# Side-chain changes in a minibinder against bacterial IF-1

The binder covered a surface of bacterial translation initiation factor IF-1 made up of β-strands, adjoining loops and a short helix. This surface mixes hydrophobic side chains with several arginines, and the 82-residue starting design met it with its first two helices.

Target sequence: MPLKVQGKVIEALADSTFRVLLEENNSEILAYVAGRLRMNKIKILPGDTVVVEINSLSDKRGRIVYRGRMK

Starting binder sequence: SEEEEEIEEDERLLRELIEVVKRVGGGREDARELLMMMVKDMLEMPDSPEAALRLFERLRRVVEKYDPELAEEVEEYWRRIQ

Computed backbone of the complex, before any changes:
Amino acid sequence: MPLKVQGKVIEALADSTFRVLLEENNSEILAYVAGRLRMNKIKILPGDTVVVEINSLSDKRGRIVYRGRMK
Amino acid sequence: SEEEEEIEEDERLLRELIEVVKRVGGGREDARELLMMMVKDMLEMPDSPEAALRLFERLRRVVEKYDPELAEEVEEYWRRIQ
């Protein structure tokens, strides 16, 4: 089952692709913005806090599913 | 139409991701996996089977120009979700 982890957007690589620093282990991953966020016109910018969906903490890739902090 | 505009936008975003993975370098397997994650996410969004089919055909062509083996994976995924 996928994990949801909090991170900080470090760099915009494209409109929908970002480098994110994960808070859990301070690793950097590449993440794309989930379609649901794009449908709702959510804009992601460097410095934003996001929630990323990954399969494990060792993943180098993920999906941004929320703009904001985890509860 | 809004559906056609959404399909054109998804196609553009996929092309952008392909350019990102070309420039970032690193492992080719990591690049291919990220592309497949985005394609799968996109194919789950359309509201109608007709829109999903049109999107699939557009995205498959984009991937095929970049990586024909990956395009076959896209087609296999498409068949599974039918």

All structures and effects on binding were computed, and none was measured. Each candidate carried a single change to the binder and was compared with the running best, initially the starting design.

## Arg12His

The predicted effect of Arg12His was unfavorable for binding. In the binder's first helix, Arg12 had formed a salt bridge with target Asp15, whereas histidine only grazed that residue. Being shorter and mostly uncharged, histidine was probably a poor substitute in the ion pair. The starting design remained the running best.

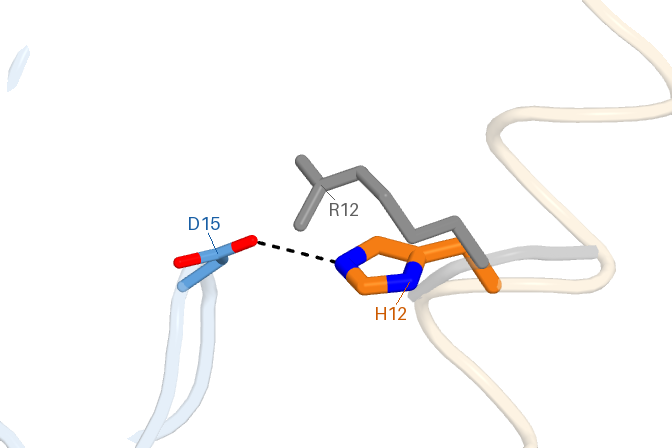
Arg12His beside target Asp15, with the old side chain in gray, the new one in orange and the target in blue. The close-ups each come from a single predicted structure, whose polar contacts are dashed; the text goes by what most predictions agree on, which may be fewer bonds.

## Leu34Phe

The modelled consequence of Leu34Phe was greatly strengthened binding. Leu34, in the second helix, had rested against target Leu30, Tyr32 and Arg61. Phenylalanine kept these partners and also reached Ala31, suggesting that its broad ring covered this stretch of strand more fully. Elsewhere, binder Val24 gained contact with target Leu30, while binder Asp30 lost its salt bridge to Arg61. This candidate became the running best.

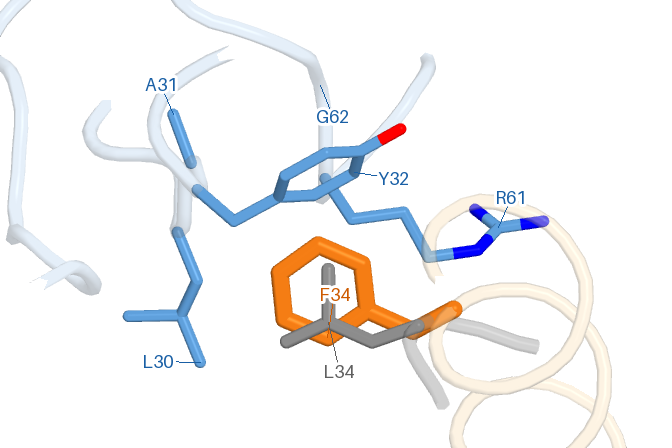
Leu34Phe with target Leu30, Ala31, Tyr32, Arg61 and Gly62.

## Met37Leu

With Met37Leu, interaction with the target was predicted to be disfavored. This second-helix position kept its backbone hydrogen bond and packing with target Tyr32 but lost Arg61 and Gly62. Branched leucine apparently lacked the reach of methionine. Although binder Asp41 gained a salt bridge to target Arg38, Met37 was retained.

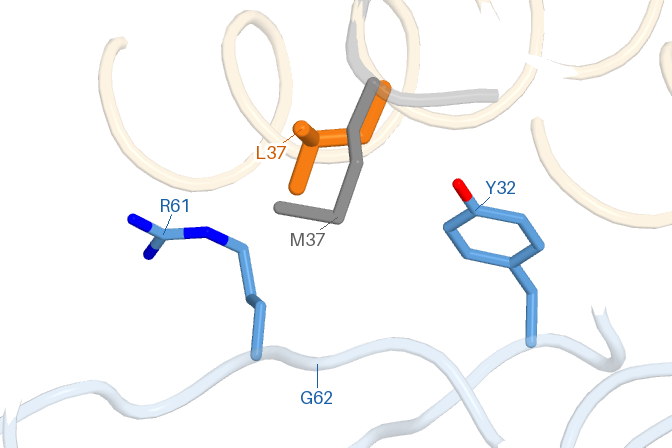
Met37Leu with target Tyr32, Arg61 and Gly62.

## Phe34Ile

Phe34Ile came out with poorer predicted binding. Isoleucine still met target Leu30, Tyr32 and Arg61 but, like the original leucine, missed Ala31. Contact with target Leu30 also passed from binder Val24 to Val20. The result suggested that an aliphatic side chain could not match the ring's coverage, and Phe34 stayed.

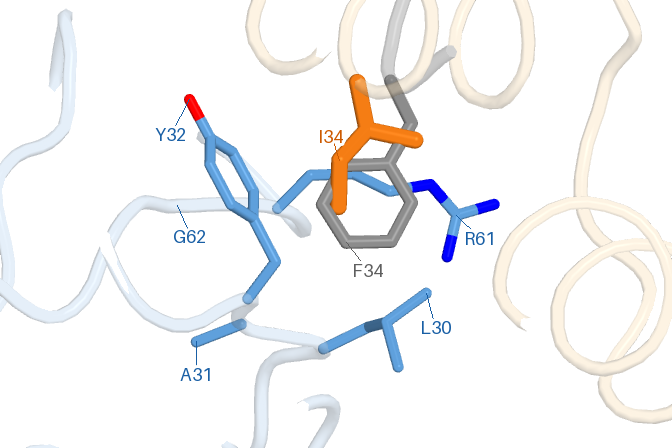
Phe34Ile with target Leu30, Ala31, Tyr32, Arg61 and Gly62.

## Phe34Gln

What Phe34Gln did to modelled binding was weaken it severely. Glutamine formed hydrogen bonds to the backbone of target Leu30 and Gly62 and still lay against Tyr32 and Arg61, but it gave up the packing with Leu30 and Ala31. Binder Met37 also lost target Gly62, and Asp41 lost Tyr32. Polar bonds seemed a poor exchange for hydrophobic coverage here, and the change was rejected.

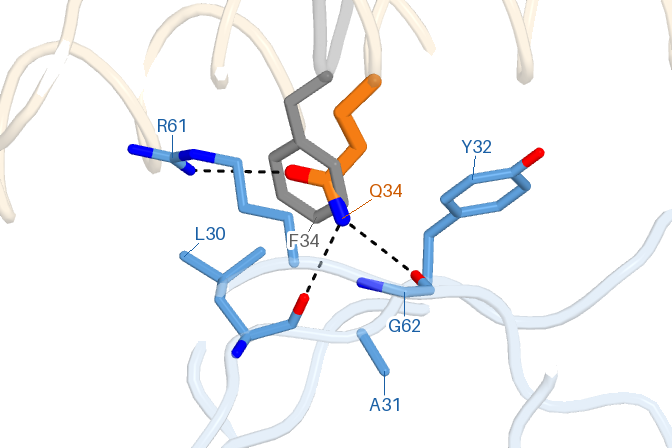
Phe34Gln with target Leu30, Ala31, Tyr32, Arg61 and Gly62.

## Met45Lys

For Met45Lys, the computed verdict was a loss. Met45, in the second helix, had lain along Gly35, Arg36 and Met39 of the target's helix. Lysine kept Gly35 and Met39, lost Arg36 and brought a positive charge close to target Arg38. Repulsion was a likely cause, and methionine was kept.

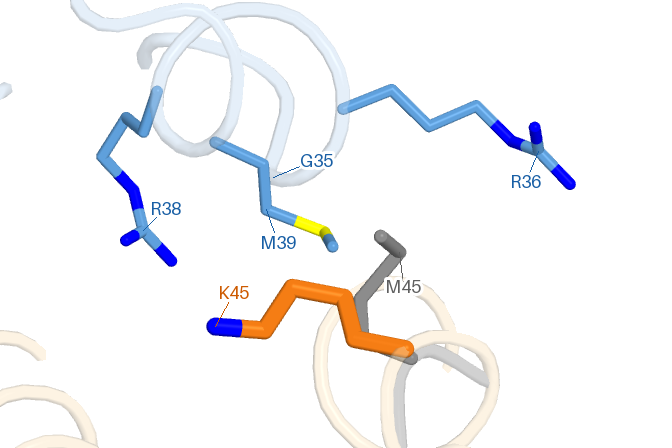
Met45Lys with target Gly35, Arg36, Arg38 and Met39.

## Arg23Asp

Arg23Asp had an unfavorable predicted effect on binding. From the first helix, Arg23 had donated a hydrogen bond to the backbone of target Leu13. Aspartate, short and unable to act as a donor when charged, made no lasting contact with the target. Binder Asp41 gained contacts with target Ala34 and Arg38, but these apparently did not compensate, and Arg23 remained.

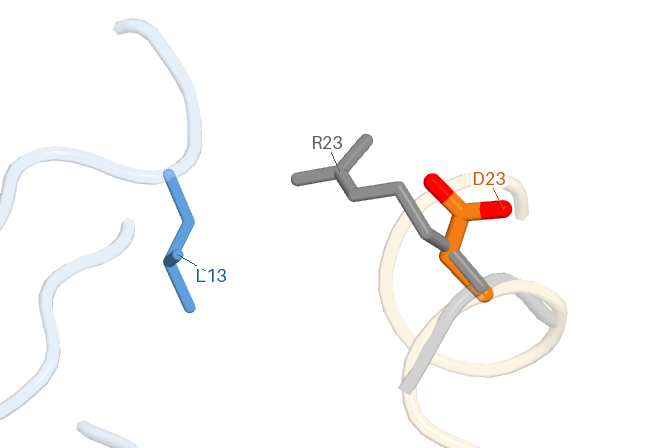
Arg23Asp beside target Leu13.

## Glu16Pro

Glu16Pro resulted in greatly weakened predicted binding. Glu16, in the first helix, had nestled against target Ala14 and Asp15 and hydrogen-bonded to the Asp15 backbone, despite their like charges. The proline candidate could not be placed reliably on the target, so its contacts were unknown. Proline lacks a backbone amide hydrogen and may have distorted the helix as well as removing the glutamate's interactions. It was discarded.

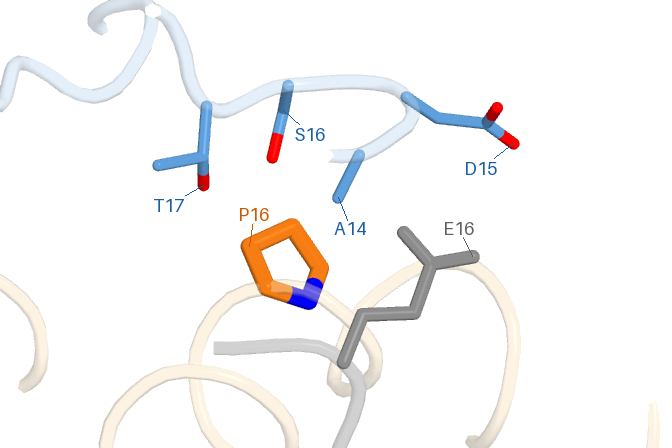
Glu16Pro, laid onto the earlier design's pose, with target Ala14, Asp15, Ser16 and Thr17.

## Arg23Glu

Under Arg23Glu, the modelled interaction was disfavored. Glutamate is longer than aspartate, yet it too lost the hydrogen bond to the backbone of target Leu13 and found no stable partner. Binder Asp41 again paired with target Arg38. Together, the acidic variants suggested that this position benefited from a donor with arginine's reach, and Arg23 was kept.

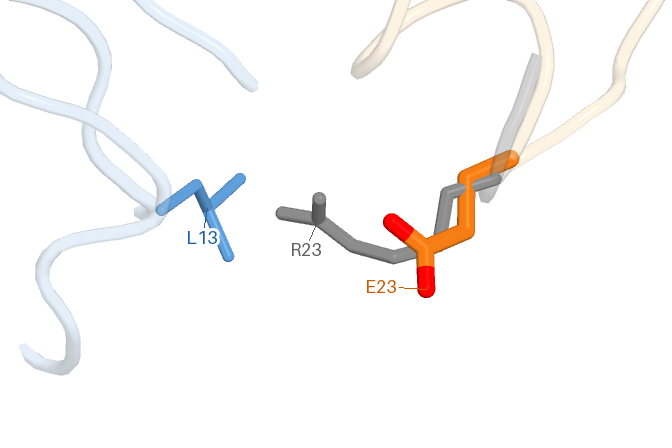
Arg23Glu beside target Leu13.

## Leu17Ile

Predicted binding was far poorer with Leu17Ile. Both side chains touched target Thr17 from the first helix, so the direct contact did not explain the result. However, binder Glu16 lost its packing with target Ala14 and Asp15, and Val24 lost target Leu30. Isoleucine branches next to the backbone and may have shifted how the helix sat. Leu17 was retained.

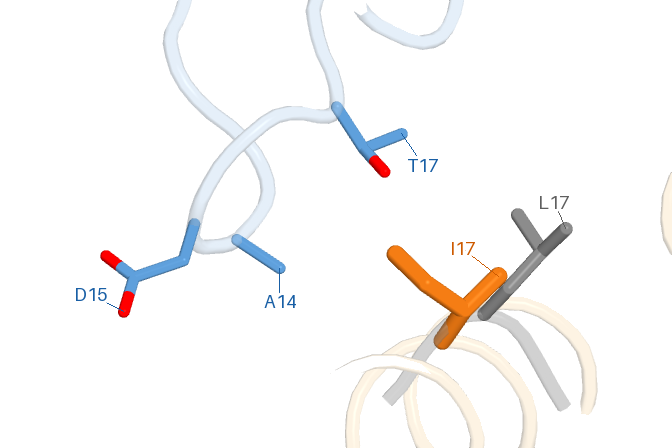
Leu17Ile with target Ala14, Asp15 and Thr17.

## Met38Ile

Met38Ile weakened binding in the prediction. Isoleucine kept this second-helix position's contact with target Tyr32, but binder Phe34 lost Ala31, and Glu16 lost its packing with Ala14 and Asp15. Binder Glu9 also came near the like-charged Asp15. The stiffer side chain may have disturbed the fit of both helices, and the running best was unchanged.

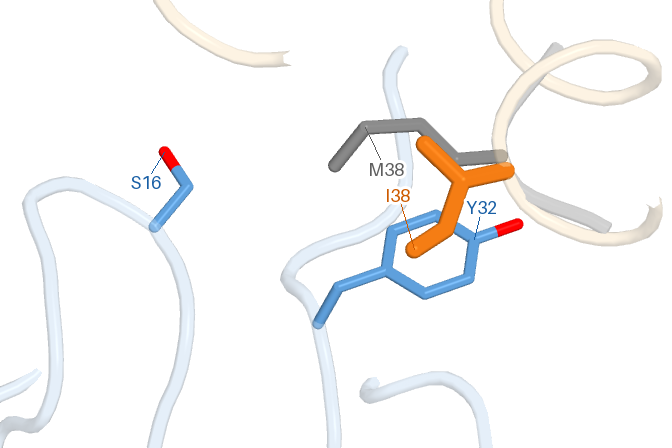
Met38Ile with target Ser16 and Tyr32.

## Gly26Met

The computed verdict on Gly26Met was a gain. Gly26, in the loop between the first two helices, had made no persistent contact with the target. Methionine reached target Arg61, and binder Asp30 both settled against that arginine and regained its salt bridge. The flexible, nonpolar side chain plausibly suited the aliphatic stem of Arg61. This candidate, carrying Phe34 and Met26, became the running best.

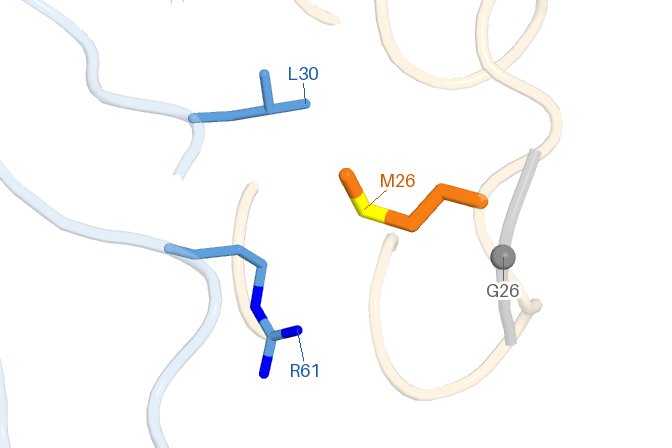
Gly26Met with target Leu30 and Arg61.

## Met45Leu

The predicted effect of Met45Leu was about neutral. In the running best, Met45 touched target Gly35 and Met39, and leucine did the same. Set beside the lysine result, this suggested that either uncharged, hydrophobic side chain could serve next to the target's basic helix. With no clear advantage, the change was not carried forward.

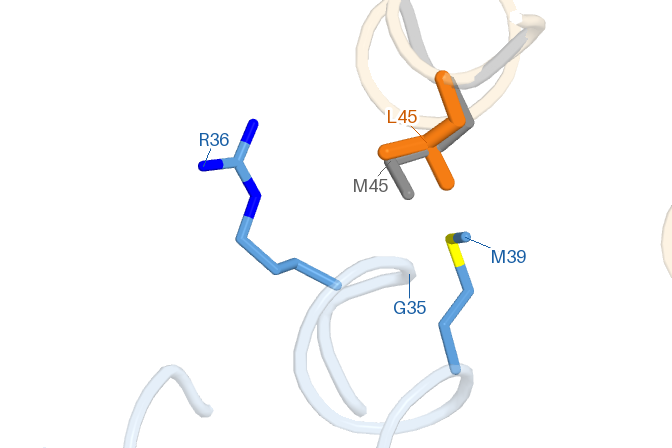
Met45Leu with target Gly35, Arg36 and Met39.

## Val24Phe

The expected consequence of Val24Phe was weakened binding. Val24, late in the first helix, had touched target Leu30, while phenylalanine lay against target Leu13 instead. The ring may have been too bulky to occupy the spot beside Leu30. Valine was retained.

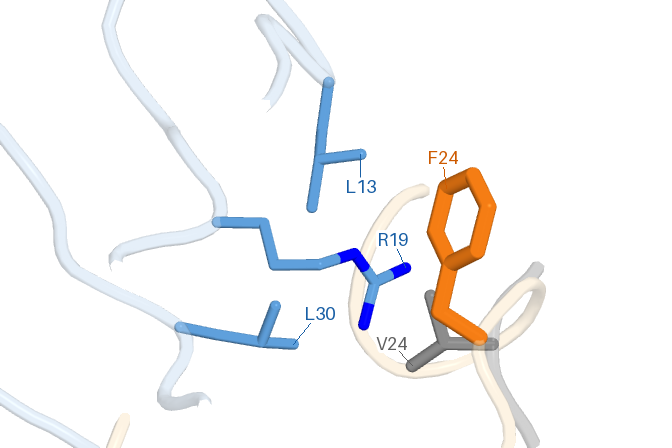
Val24Phe with target Leu13, Arg19 and Leu30.

## Val24Glu

Under Val24Glu, the predicted interaction was essentially unaffected. Glutamate preserved the contact with target Leu30 and added a salt bridge to Arg19, while binder Met26 lost Arg61. These shifts may have offset each other. Across the variants at this position, staying against Leu30 seemed to matter more than being hydrophobic. The running best kept Val24.

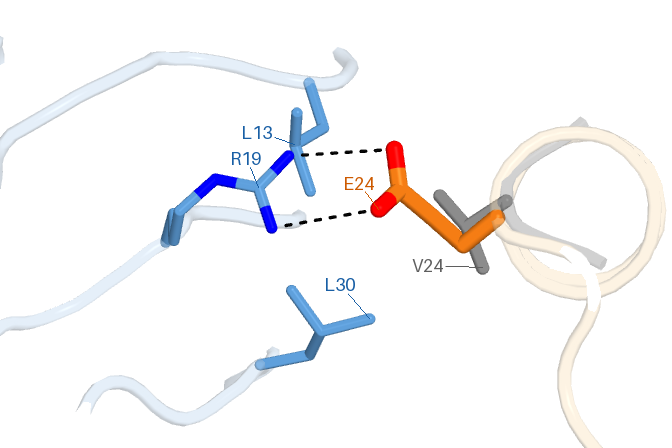
Val24Glu with target Leu13, Arg19 and Leu30.

## Glu64Arg

Glu64Arg left modelled binding much as it was. Neither side chain at this third-helix position engaged the target, which probably explained why reversing the charge was tolerated. Binder Leu17 picked up contact with target Thr17 without evident benefit, and the change was not adopted.

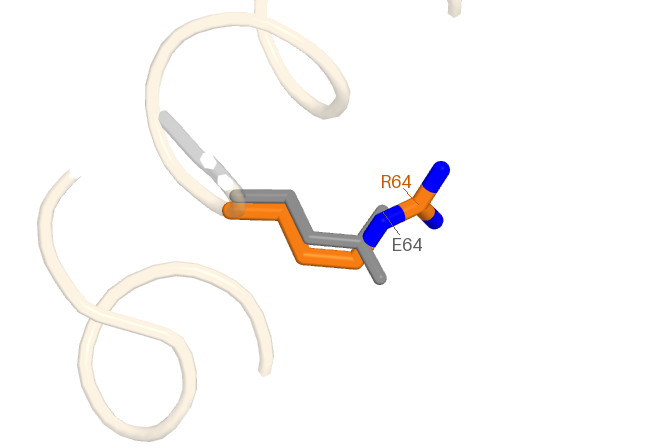
Glu64Arg, with no target residue close enough to be drawn.

## Glu33Asn

Glu33Asn made little difference to computed binding. Glu33, in the second helix, had formed a salt bridge with target Arg61. Asparagine simply rested against that arginine, and binder Met26 lost contact with it. Binder Asp30 still paired with Arg61, which may have made the charge at position 33 dispensable. Glu33 stayed in the running best.

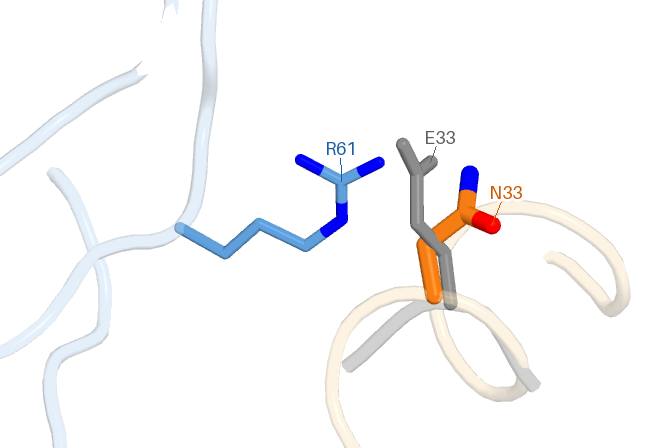
Glu33Asn beside target Arg61.

## Met42Ile

The predicted verdict on Met42Ile was a loss. At this second-helix position, methionine and isoleucine alike only skimmed target Arg38, so the direct contacts offered no explanation. Binder Leu13 lost its contact with target Ser16, hinting at an indirect effect on helix packing. Met42 was kept.

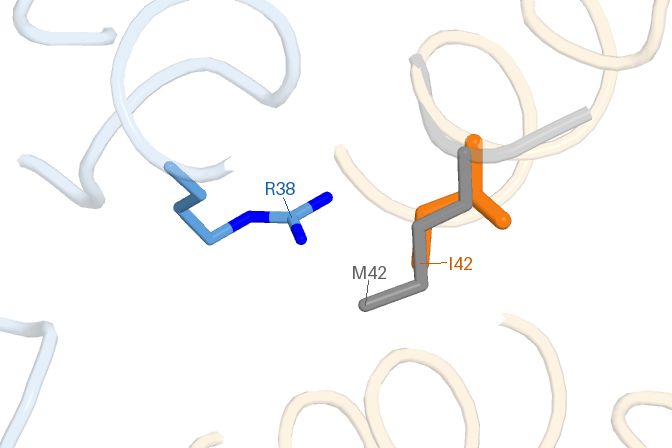
Met42Ile beside target Arg38.

## Leu13Asp

Leu13Asp was predicted to be unfavorable for binding. Binder Leu13, in the first helix, had fitted against target Ser16 and Arg38. Aspartate exchanged this packing for a salt bridge with Arg38, while binder Arg12 lost its salt bridge to Asp15 and Glu16 lost its packing there. The new ion pair apparently could not replace the nonpolar fit and its neighboring contacts, and the change was rejected.

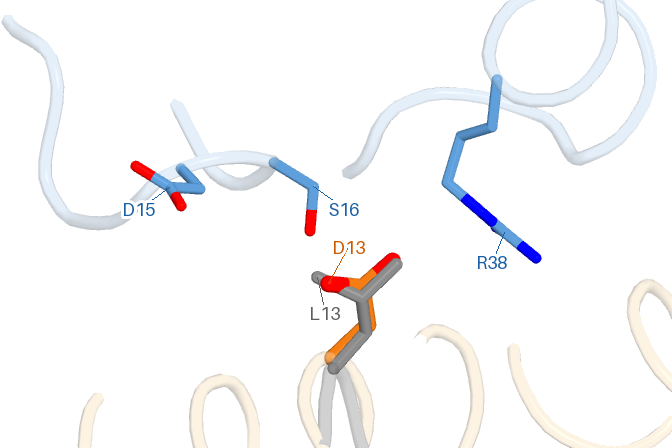
Leu13Asp with target Asp15, Ser16 and Arg38.

## The overall best design

The best design combined Leu34Phe and Gly26Met. Its predicted binding was far better than that of the starting design, and its interface was modelled with confidence.

Final binder sequence: SEEEEEIEEDERLLRELIEVVKRVGMGREDAREFLMMMVKDMLEMPDSPEAALRLFERLRRVVEKYDPELAEEVEEYWRRIQ

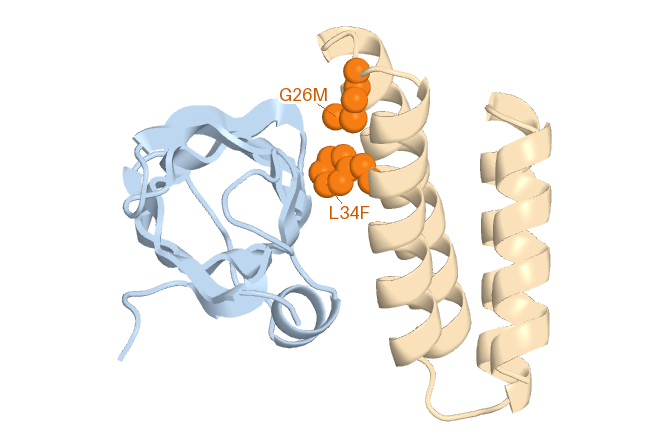
The final complex, with the target in pale blue, the binder in pale orange and the side chains that differ from the start as orange spheres.

## What this target wants from a binder

The predictions favored broad hydrophobic coverage of the target strands around Leu30, Ala31, Tyr32 and Arg61. Phenylalanine served best at binder position 34, supported by methionines at 37 and 38 and by a methionine reaching from loop position 26 to Arg61. Position 45 accepted methionine or leucine against the target's helix, and position 24 accepted valine or glutamate beside target Leu30.

Along the first helix, the predictions favored Arg12 paired with target Asp15, Arg23 bonded to the backbone of target Leu13, and leucines at binder positions 13 and 17. Binder Asp10, Asp30 and Asp41 paired with target Arg38, Arg61 and Arg63, respectively, although these aspartates were never varied. The charge at position 33 appeared dispensable, and position 64, away from the interface, tolerated charge reversal.

The predictions argued most strongly against glutamine at 34, proline at 16 and isoleucine at 17. They also disfavored isoleucine at 34, 38 and 42, leucine at 37, histidine at 12, phenylalanine at 24, lysine at 45, aspartate at 13 and either acidic residue at 23. New hydrogen bonds or salt bridges did not improve predicted binding where they came at the cost of existing packing.